Mutations in a minibinder against an Alteromonadaceae host attachment protein

The target is a host attachment protein from Alteromonadaceae, or possibly one domain of it.

Target sequence: MIGHSYLVVANRNKAKIFELKDYASSMSEVESLENPRGKEQEQDLVTDRPGAISAPSNRVQGVDAMTGADQTAHDLNEFASRVAKKLDEKRRAGKTYHFNIIAEPQFLGALRKKIDKQTEKLVRTTVNKDLINASNEDLLKYMKEAERPV

Starting binder sequence: SEEEIIEFILSNMGLKDVRVIANNDEYYLVVLPDGEDIDEEDIRYLSYLYGRPMRYERRLAAA

Predicted structure:
């Protein structure tokens, strides 16, 4: 049975998982994930007054170190955890050769901390770029350029 | 080492107790336990990934 190779393309808002085909000459998208906090933040930006009123700071009096930047970092780590679970699931299903990852630098760091150690061993190539909107052809080109030529 | 990574890949694919040995920069040798088999397409793909010929042999059983 032939195993599977994957390319993950991600940033803090969206992730796509591709299966590589024909010795990485093409690929097809097999998973797509979106960060729901991105939509919530967009909604808050449209009408900033009700969100501020309905979330009074006095309600979080127990552990209240979160600012806008802290909440954004928390949302990034939660999304990274969801993407990591998808990668771990694909590894646990068996027959996975390796993973390649193209991601925004902060998200790549978070993602690699969240995947289990067995999945991390299967990460072969990483590229620290936000290329979520790049074409499949460009994604494959960037991935291959990051590999050490023979 | 690349040998250890390839052993892990093969273990993750369901092949147990597999050893991978580098042979003088010429090829990788996959040593299969008796009763295990490997798909030739997997060998070809791993050879492509690591840029080196990949061969396999089965451990001798006292048969």
């Amino acid at each position: 049975m032939i195993g599977h190779s994957y390319l993950v393309v991600a940033n803090r808002n969206k992730a796509k998982i591709f299966e590589l085909k024909d010795y990485a000459s093409s690929m097809s998208e097999v998973e797509s994930l979106e960060n729901p906090r991105g939509k919530e933040q967009e909604q808050d930006l449209v009408t900033d007054r009700p969100g501020a009123i309905s979330a009074p700071s006095n309600r979080v009096q127990g552990v209240d170190a979160m600012t806008g930047a802290d909440q954004t970092a928390h949302d990034l780590n939660e999304f990274a955890s969801r993407v990591a679970k998808k990668l771990d699931e694909k590894r646990r299903a068996g027959k996975t050769y390796h993973f390649n990852i193209i991601a925004e630098p902060q998200f790549l760091g978070a993602l690699r901390k969240k995947i289990d150690k067995q999945t991390e061993k299967l990460v072969r190539t990483t590229v620290n770029k936000d290329l979520i909107n790049a074409s499949n052809e460009d994604l494959l080109k960037y991935m291959k350029e990051a590999e050490r030529p023979v | 080492s690349e040998e250890e990574i390839i052993e892990f890949i093969l273990s993750n694919m369901g092949l147990k107790d597999v050893r991978v040995i580098a042979n003088n920069d010429e090829y990788y040798l996959v040593v299969l336990p008796d009763g295990e088999d490997i798909d030739e397409e997997d060998i070809r793909y791993l050879s492509y990934l690591y840029g080196r010929p990949m061969r396999y042999e089965r451990r001798l059983a006292a048969a």

All structures and binding outcomes described here are computed, and none comes from an experiment.

The first mutant, M13F, is predicted to weaken binding severely. In the starting design, M13 on the binder's first helix rests against target K95 and Y97. Phenylalanine is also hydrophobic but is bulkier and less flexible, and may not fit in this setting. The mutant cannot be placed reliably on the target, so this explanation is tentative.

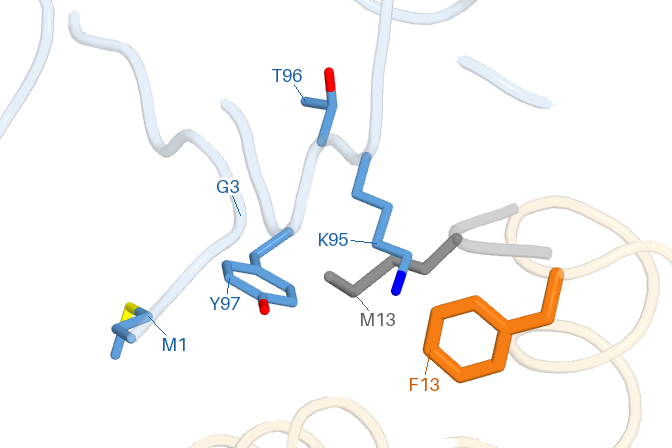
M13F near target K95, T96 and Y97, with the old side chain in gray, the new one in orange and target residues in blue. Throughout, dashed lines are the polar contacts of just the one model drawn; the text follows the consensus of the predictions, so the two can differ.

I9S is expected to reduce affinity. Binder I9, one helical turn from M13, lies against the ring of target Y97. A small, polar serine probably cannot replace that nonpolar surface, although the mutant's position on the target is too uncertain to show what happens.

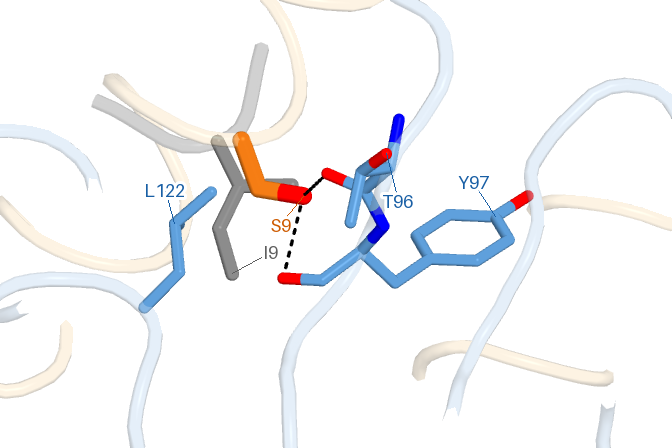
I9S with target T96, Y97 and L122.

With I5E, the modelled interface improves greatly. The isoleucine on the first helix only grazes target K121, whereas glutamate forms a salt bridge with target R148. An acid appears better suited to this basic patch. Elsewhere, binder N12 gains contact with target R91, including a hydrogen bond to its backbone, while binder M13 leaves target K95 and binder D39 leaves target M1. This mutant becomes the parent, the design on which further mutations are made.

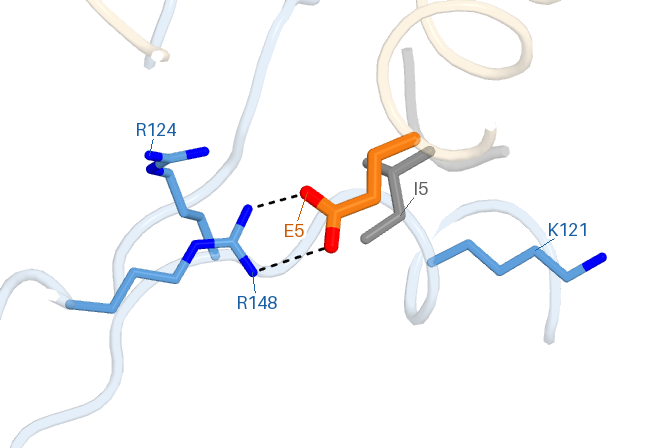
I5E with target K121, R124 and R148.

M13Q is predicted to be strongly deleterious. The parent's methionine touches target M1 and Y97, but glutamine keeps only M1. Binder D42 also loses its hydrogen bond to the backbone of target G3, and a new contact between binder L49 and target Y97 does not compensate. A polar amide seems a poor partner for the tyrosine ring from this position.

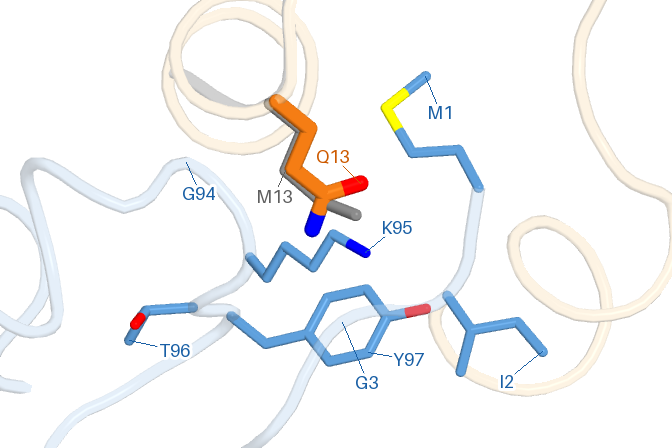
M13Q with target M1, K95 and Y97.

A large loss of affinity is expected for Y50L. On the binder's second helix, Y50 lies against target R124 and hydrogen-bonds to it. Leucine has neither the hydroxyl nor the flat ring, both of which can suit an arginine. No dependable binding arrangement emerges, so it is unclear which feature matters more.

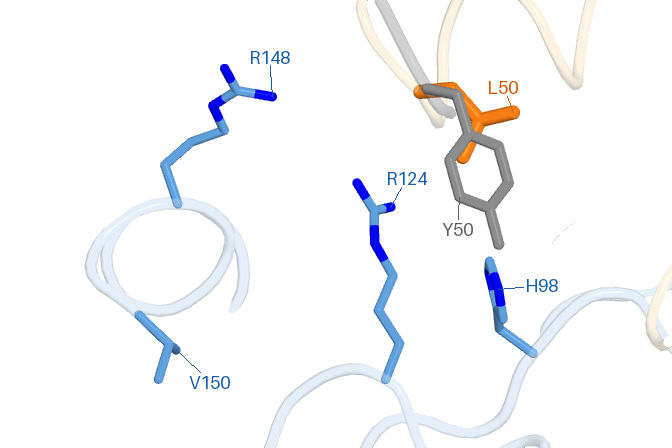
Y50L with target H98, R124 and R148.

The modelled interface deteriorates sharply with E5R. The mutation replaces the salt-bridge partner of target R148 with a positive charge, in a region that also holds target R124. Repulsion is the likely cause, though the mutant has no well-defined placement in which to check it.

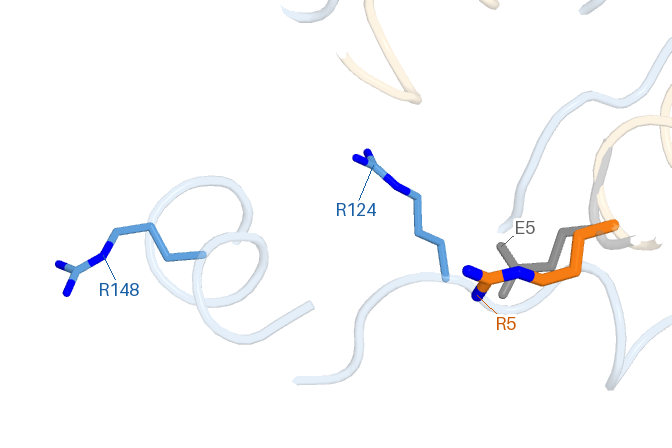
E5R with target R124 and R148.

L49A is expected to enhance affinity. L49, on the second helix, contacts target H98 and hydrogen-bonds through its backbone to target R124. Alanine keeps the backbone bond and gives up the histidine contact. Binder Y45 now both lies against target H98 and hydrogen-bonds to it, which suggests that the smaller side chain makes room for a better partner. L49A joins I5E in the parent.

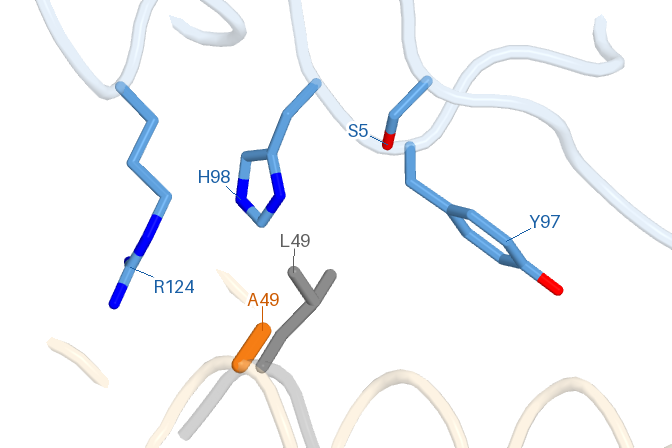
L49A with target Y97, H98 and R124.

F8Y is predicted to weaken binding. F8, on the first helix, sits against Q118, K121 and L122 of a target helix. Tyrosine retains these contacts and adds a hydrogen bond to the Q118 backbone, but binder N12 loses a hydrogen bond to target R91. The exchange may be unfavorable, although the contacts do not clearly account for the result.

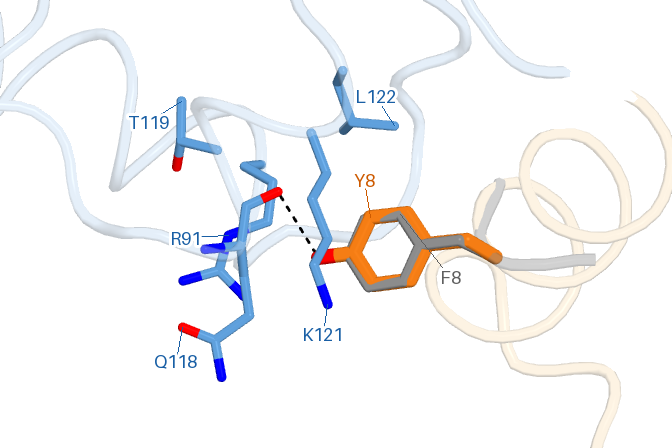
F8Y with target R91, Q118, K121 and L122.

E41K is predicted to be roughly neutral. On the second helix, E41 touches target I2 and hydrogen-bonds to target Y23, whereas lysine only brushes target I2 and Y97. Tolerance of a charge reversal suggests that these contacts contribute little. The parent keeps E41.

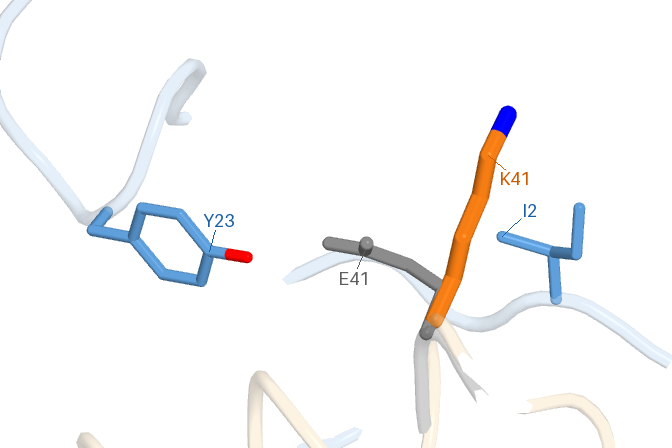
E41K with target I2 and Y23.

The mutant E5Q/R44I/Y48I/A49E is expected to reduce affinity substantially. Binder E5 has no persistent target contact in this parent, and Q5 hydrogen-bonds to target R124. Binder I44 makes fuller contact with target Y23 than arginine does, while I48 still touches Y23 but loses the tyrosine's hydrogen bond to its backbone. Binder E49 adds a salt bridge with target R124, yet also approaches the like-charged target E147. It lies against target H98 as well, and binder Y45 no longer stacks there. Repulsion and renewed crowding at position 49 are plausible costs, but the effects of the four mutations cannot be separated.

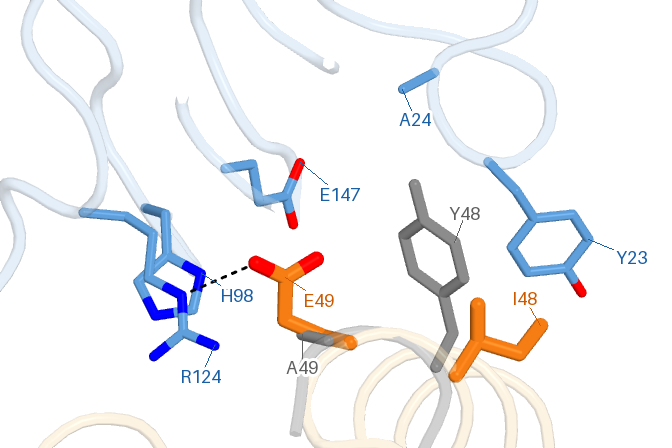
A49E and Y48I with target Y23, H98, R124 and E147.

E2D/F8Y/M13F/N23V is predicted to strengthen binding. Near the start of the first helix, D2 forms a salt bridge with target R148, where E2 has no lasting contact. Binder Y8 hydrogen-bonds to the backbone of target Q118 and stays against K121 and L122. Binder F13 covers target K95, T96 and Y97, in place of methionine's contacts with M1 and Y97. Binder position 23, on a strand, stays clear of the target with either residue. In addition, binder D39 and D42 form salt bridges with target K95, while binder N12 leaves target R91.

F8Y and M13F are each predicted to be deleterious alone in earlier parents, so their effects appear to depend on the surrounding sequence. No single mutation can take the credit, and all four are carried into the parent.

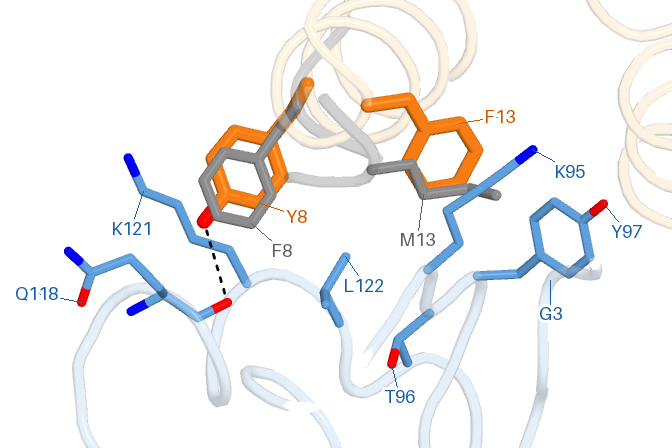
M13F and F8Y with target K95, T96, Y97, Q118, K121 and L122.

The modelled interface deteriorates with D42Q. On the second helix, D42 forms a salt bridge with target K95 and both touches and hydrogen-bonds to target Y97. The longer, uncharged glutamine loses these interactions and rests on target I2. Binder F13 and D39 also gain contact with I2, and D39 loses its own salt bridge with K95. A short acid seems to help hold this part of the binder against the target's K95 loop.

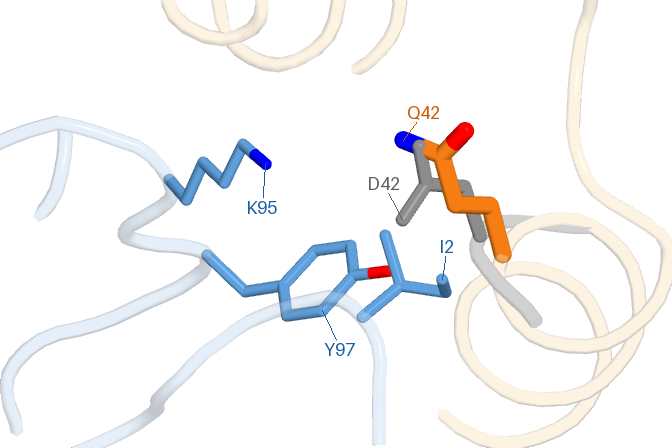
D42Q with target I2, K95 and Y97.

L46P is predicted to be highly deleterious. Proline makes more contact with target Y97 than the leucine, which hardly reaches it. However, proline lacks a backbone NH and probably distorts the second helix. Consistent with this, binder D42 trades its side-chain hydrogen bond to Y97 for a backbone one, and the links from binder D39 to target K95 and from binder E41 to target Y23 disappear.

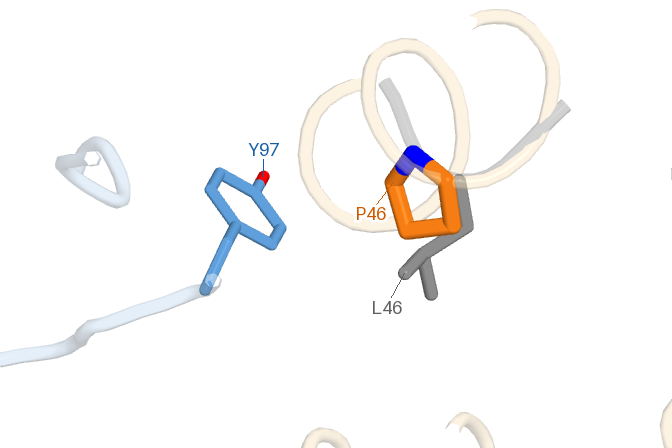
L46P with target Y97.

R44Y leaves predicted affinity essentially unchanged. Both arginine and tyrosine at this second-helix position make only glancing contact with target Y23. Binder Y8 gains a contact with target Q118 to no evident benefit, and the parent is retained.

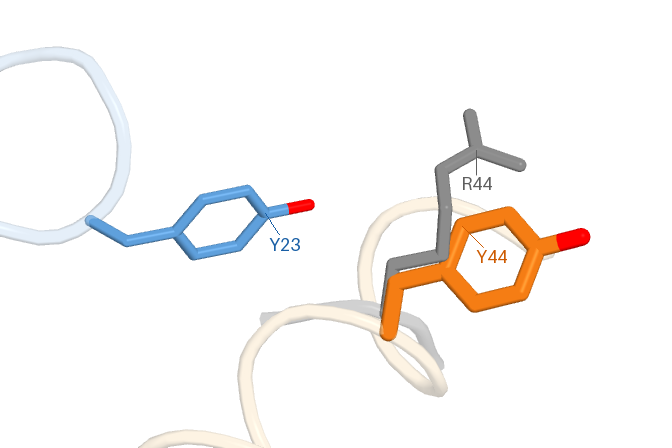
R44Y with target Y23.

R44F is predicted to be about neutral as well. Phenylalanine also only skims target Y23, so position 44 appears too peripheral for an aromatic ring to help. Binder E41 loses its hydrogen bond to Y23 at no apparent cost, in line with E41K. The parent keeps R44.

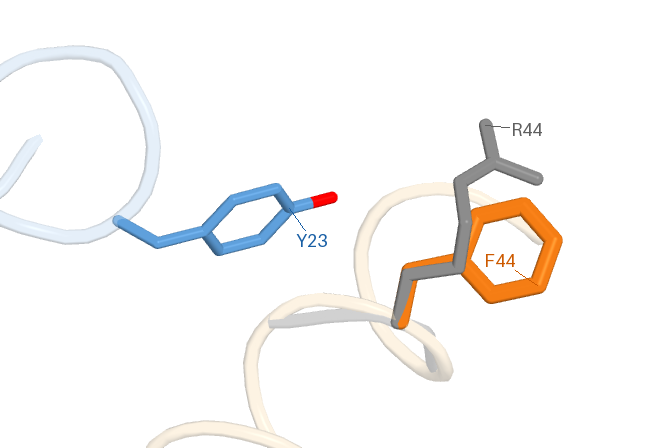
R44F with target Y23.

For D2S/F13M/D42E/L46M, a marked weakening of binding is predicted. Binder S2 loses the salt bridge with target R148. Binder M13 keeps target K95 and Y97 but exchanges T96 for I2 and G3. Binder E42 retains its negative charge, yet loses both the salt bridge with target K95 and the hydrogen bond to Y97, and the bridge from binder D39 goes too. Closer contact of binder M46 with target Y97, and of binder R44 with target Y23, does not compensate. The lost charge pairs are a likely cause, though no individual mutation is isolated.

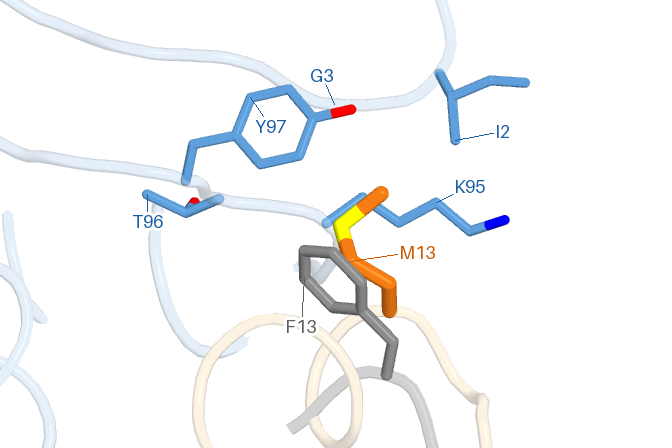
F13M with target I2, G3, K95, T96 and Y97.

I9M/D42W/Y48W/Y50F is expected to lower affinity considerably. Binder M9 preserves isoleucine's contacts with target Y97 and H98. Binder W42 lies against target K95 and Y97 and hydrogen-bonds to the M1 backbone, but both D42's and D39's salt bridges with K95 are lost, as is D42's hydrogen bond to Y97. Binder W48 spreads over target Y23 and A24 without bonding to the Y23 backbone. Binder F50 still touches target H98 but loses its hydrogen bond there and its contact with R124. Taken together, the added nonpolar surface appears a poor substitute for these polar interactions.

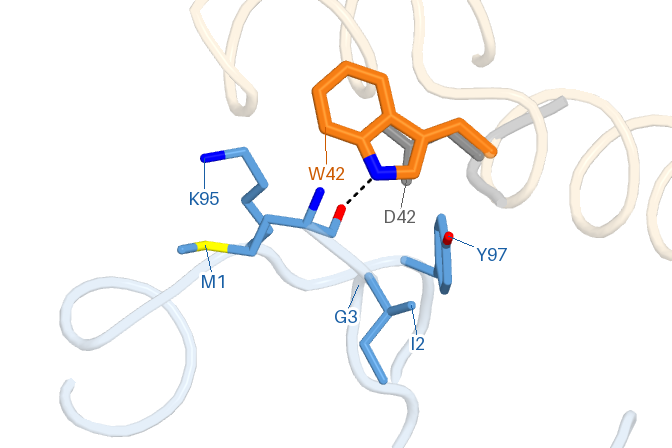
D42W with target M1, K95 and Y97.

E5S is predicted to be deleterious. In this parent, binder E5 forms salt bridges with target R124 and R148, whereas the short, neutral serine makes no stable contact. Together with I5E and E5R, this result supports a preference for negative charge at position 5.

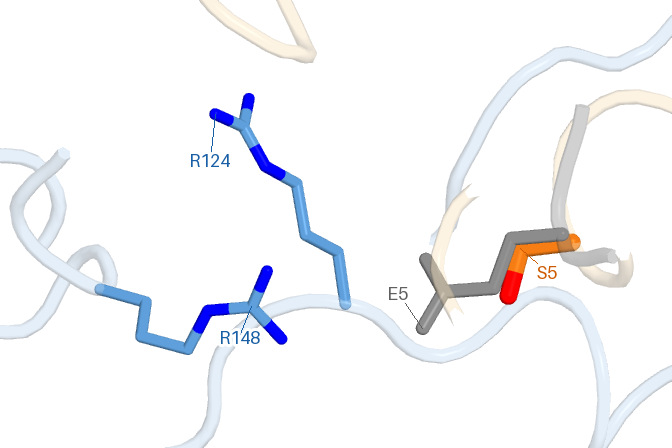
E5S with target R124 and R148.

The best design overall is therefore the parent carrying E2D/I5E/F8Y/M13F/N23V/L49A. It is predicted to bind much more strongly than the starting design, and its interface is modelled with confidence.

Final binder sequence: SDEEEIEYILSNFGLKDVRVIAVNDEYYLVVLPDGEDIDEEDIRYLSYAYGRPMRYERRLAAA

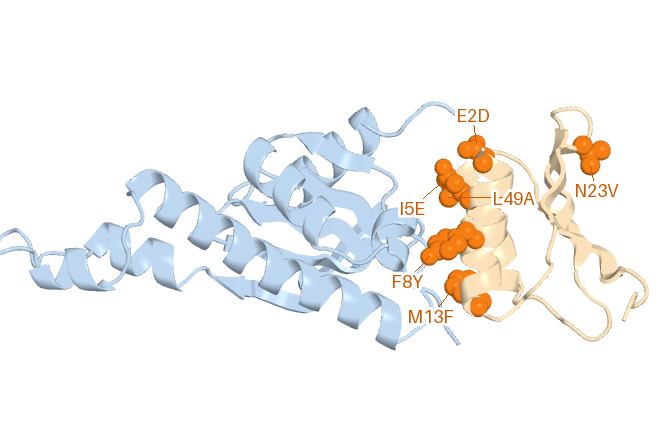
The final complex, with the target in pale blue, the binder in pale orange and side chains that differ from the start as orange spheres.

The predictions favor a binder that surrounds target Y97 and H98 with nonpolar and aromatic side chains and offers acids to the basic residues on either side. Target R124 and R148 are best met by glutamate at binder position 5, with D2 also pairing with R148. Target K95 is met by aspartates at binder positions 39 and 42, and D42 also hydrogen-bonds to Y97. Between these sites, the models favor hydrophobic residues at binder positions 9 and 13 and a small residue at 49, which appears to let binder Y45 reach target H98. Binder Y45, Y48 and Y50 combine ring contacts with hydrogen bonds across target S5, Y23 and H98, with Y50 also lying against R124, although Y45 is never varied and Y48 only in combination. Binder Y8 covers target K121 and L122, but both Y8 and F13 are favored only as part of a joint change.

The predictions argue against a positive charge or serine at binder position 5, small or polar replacements such as serine at 9 and glutamine at 13, loss of the aspartate at 42, proline at 46 and leucine at 50. An acid at 49, close to target E147, is also suspect. Binder positions 41 and 44 tolerate the single mutations tried, with no predicted gain.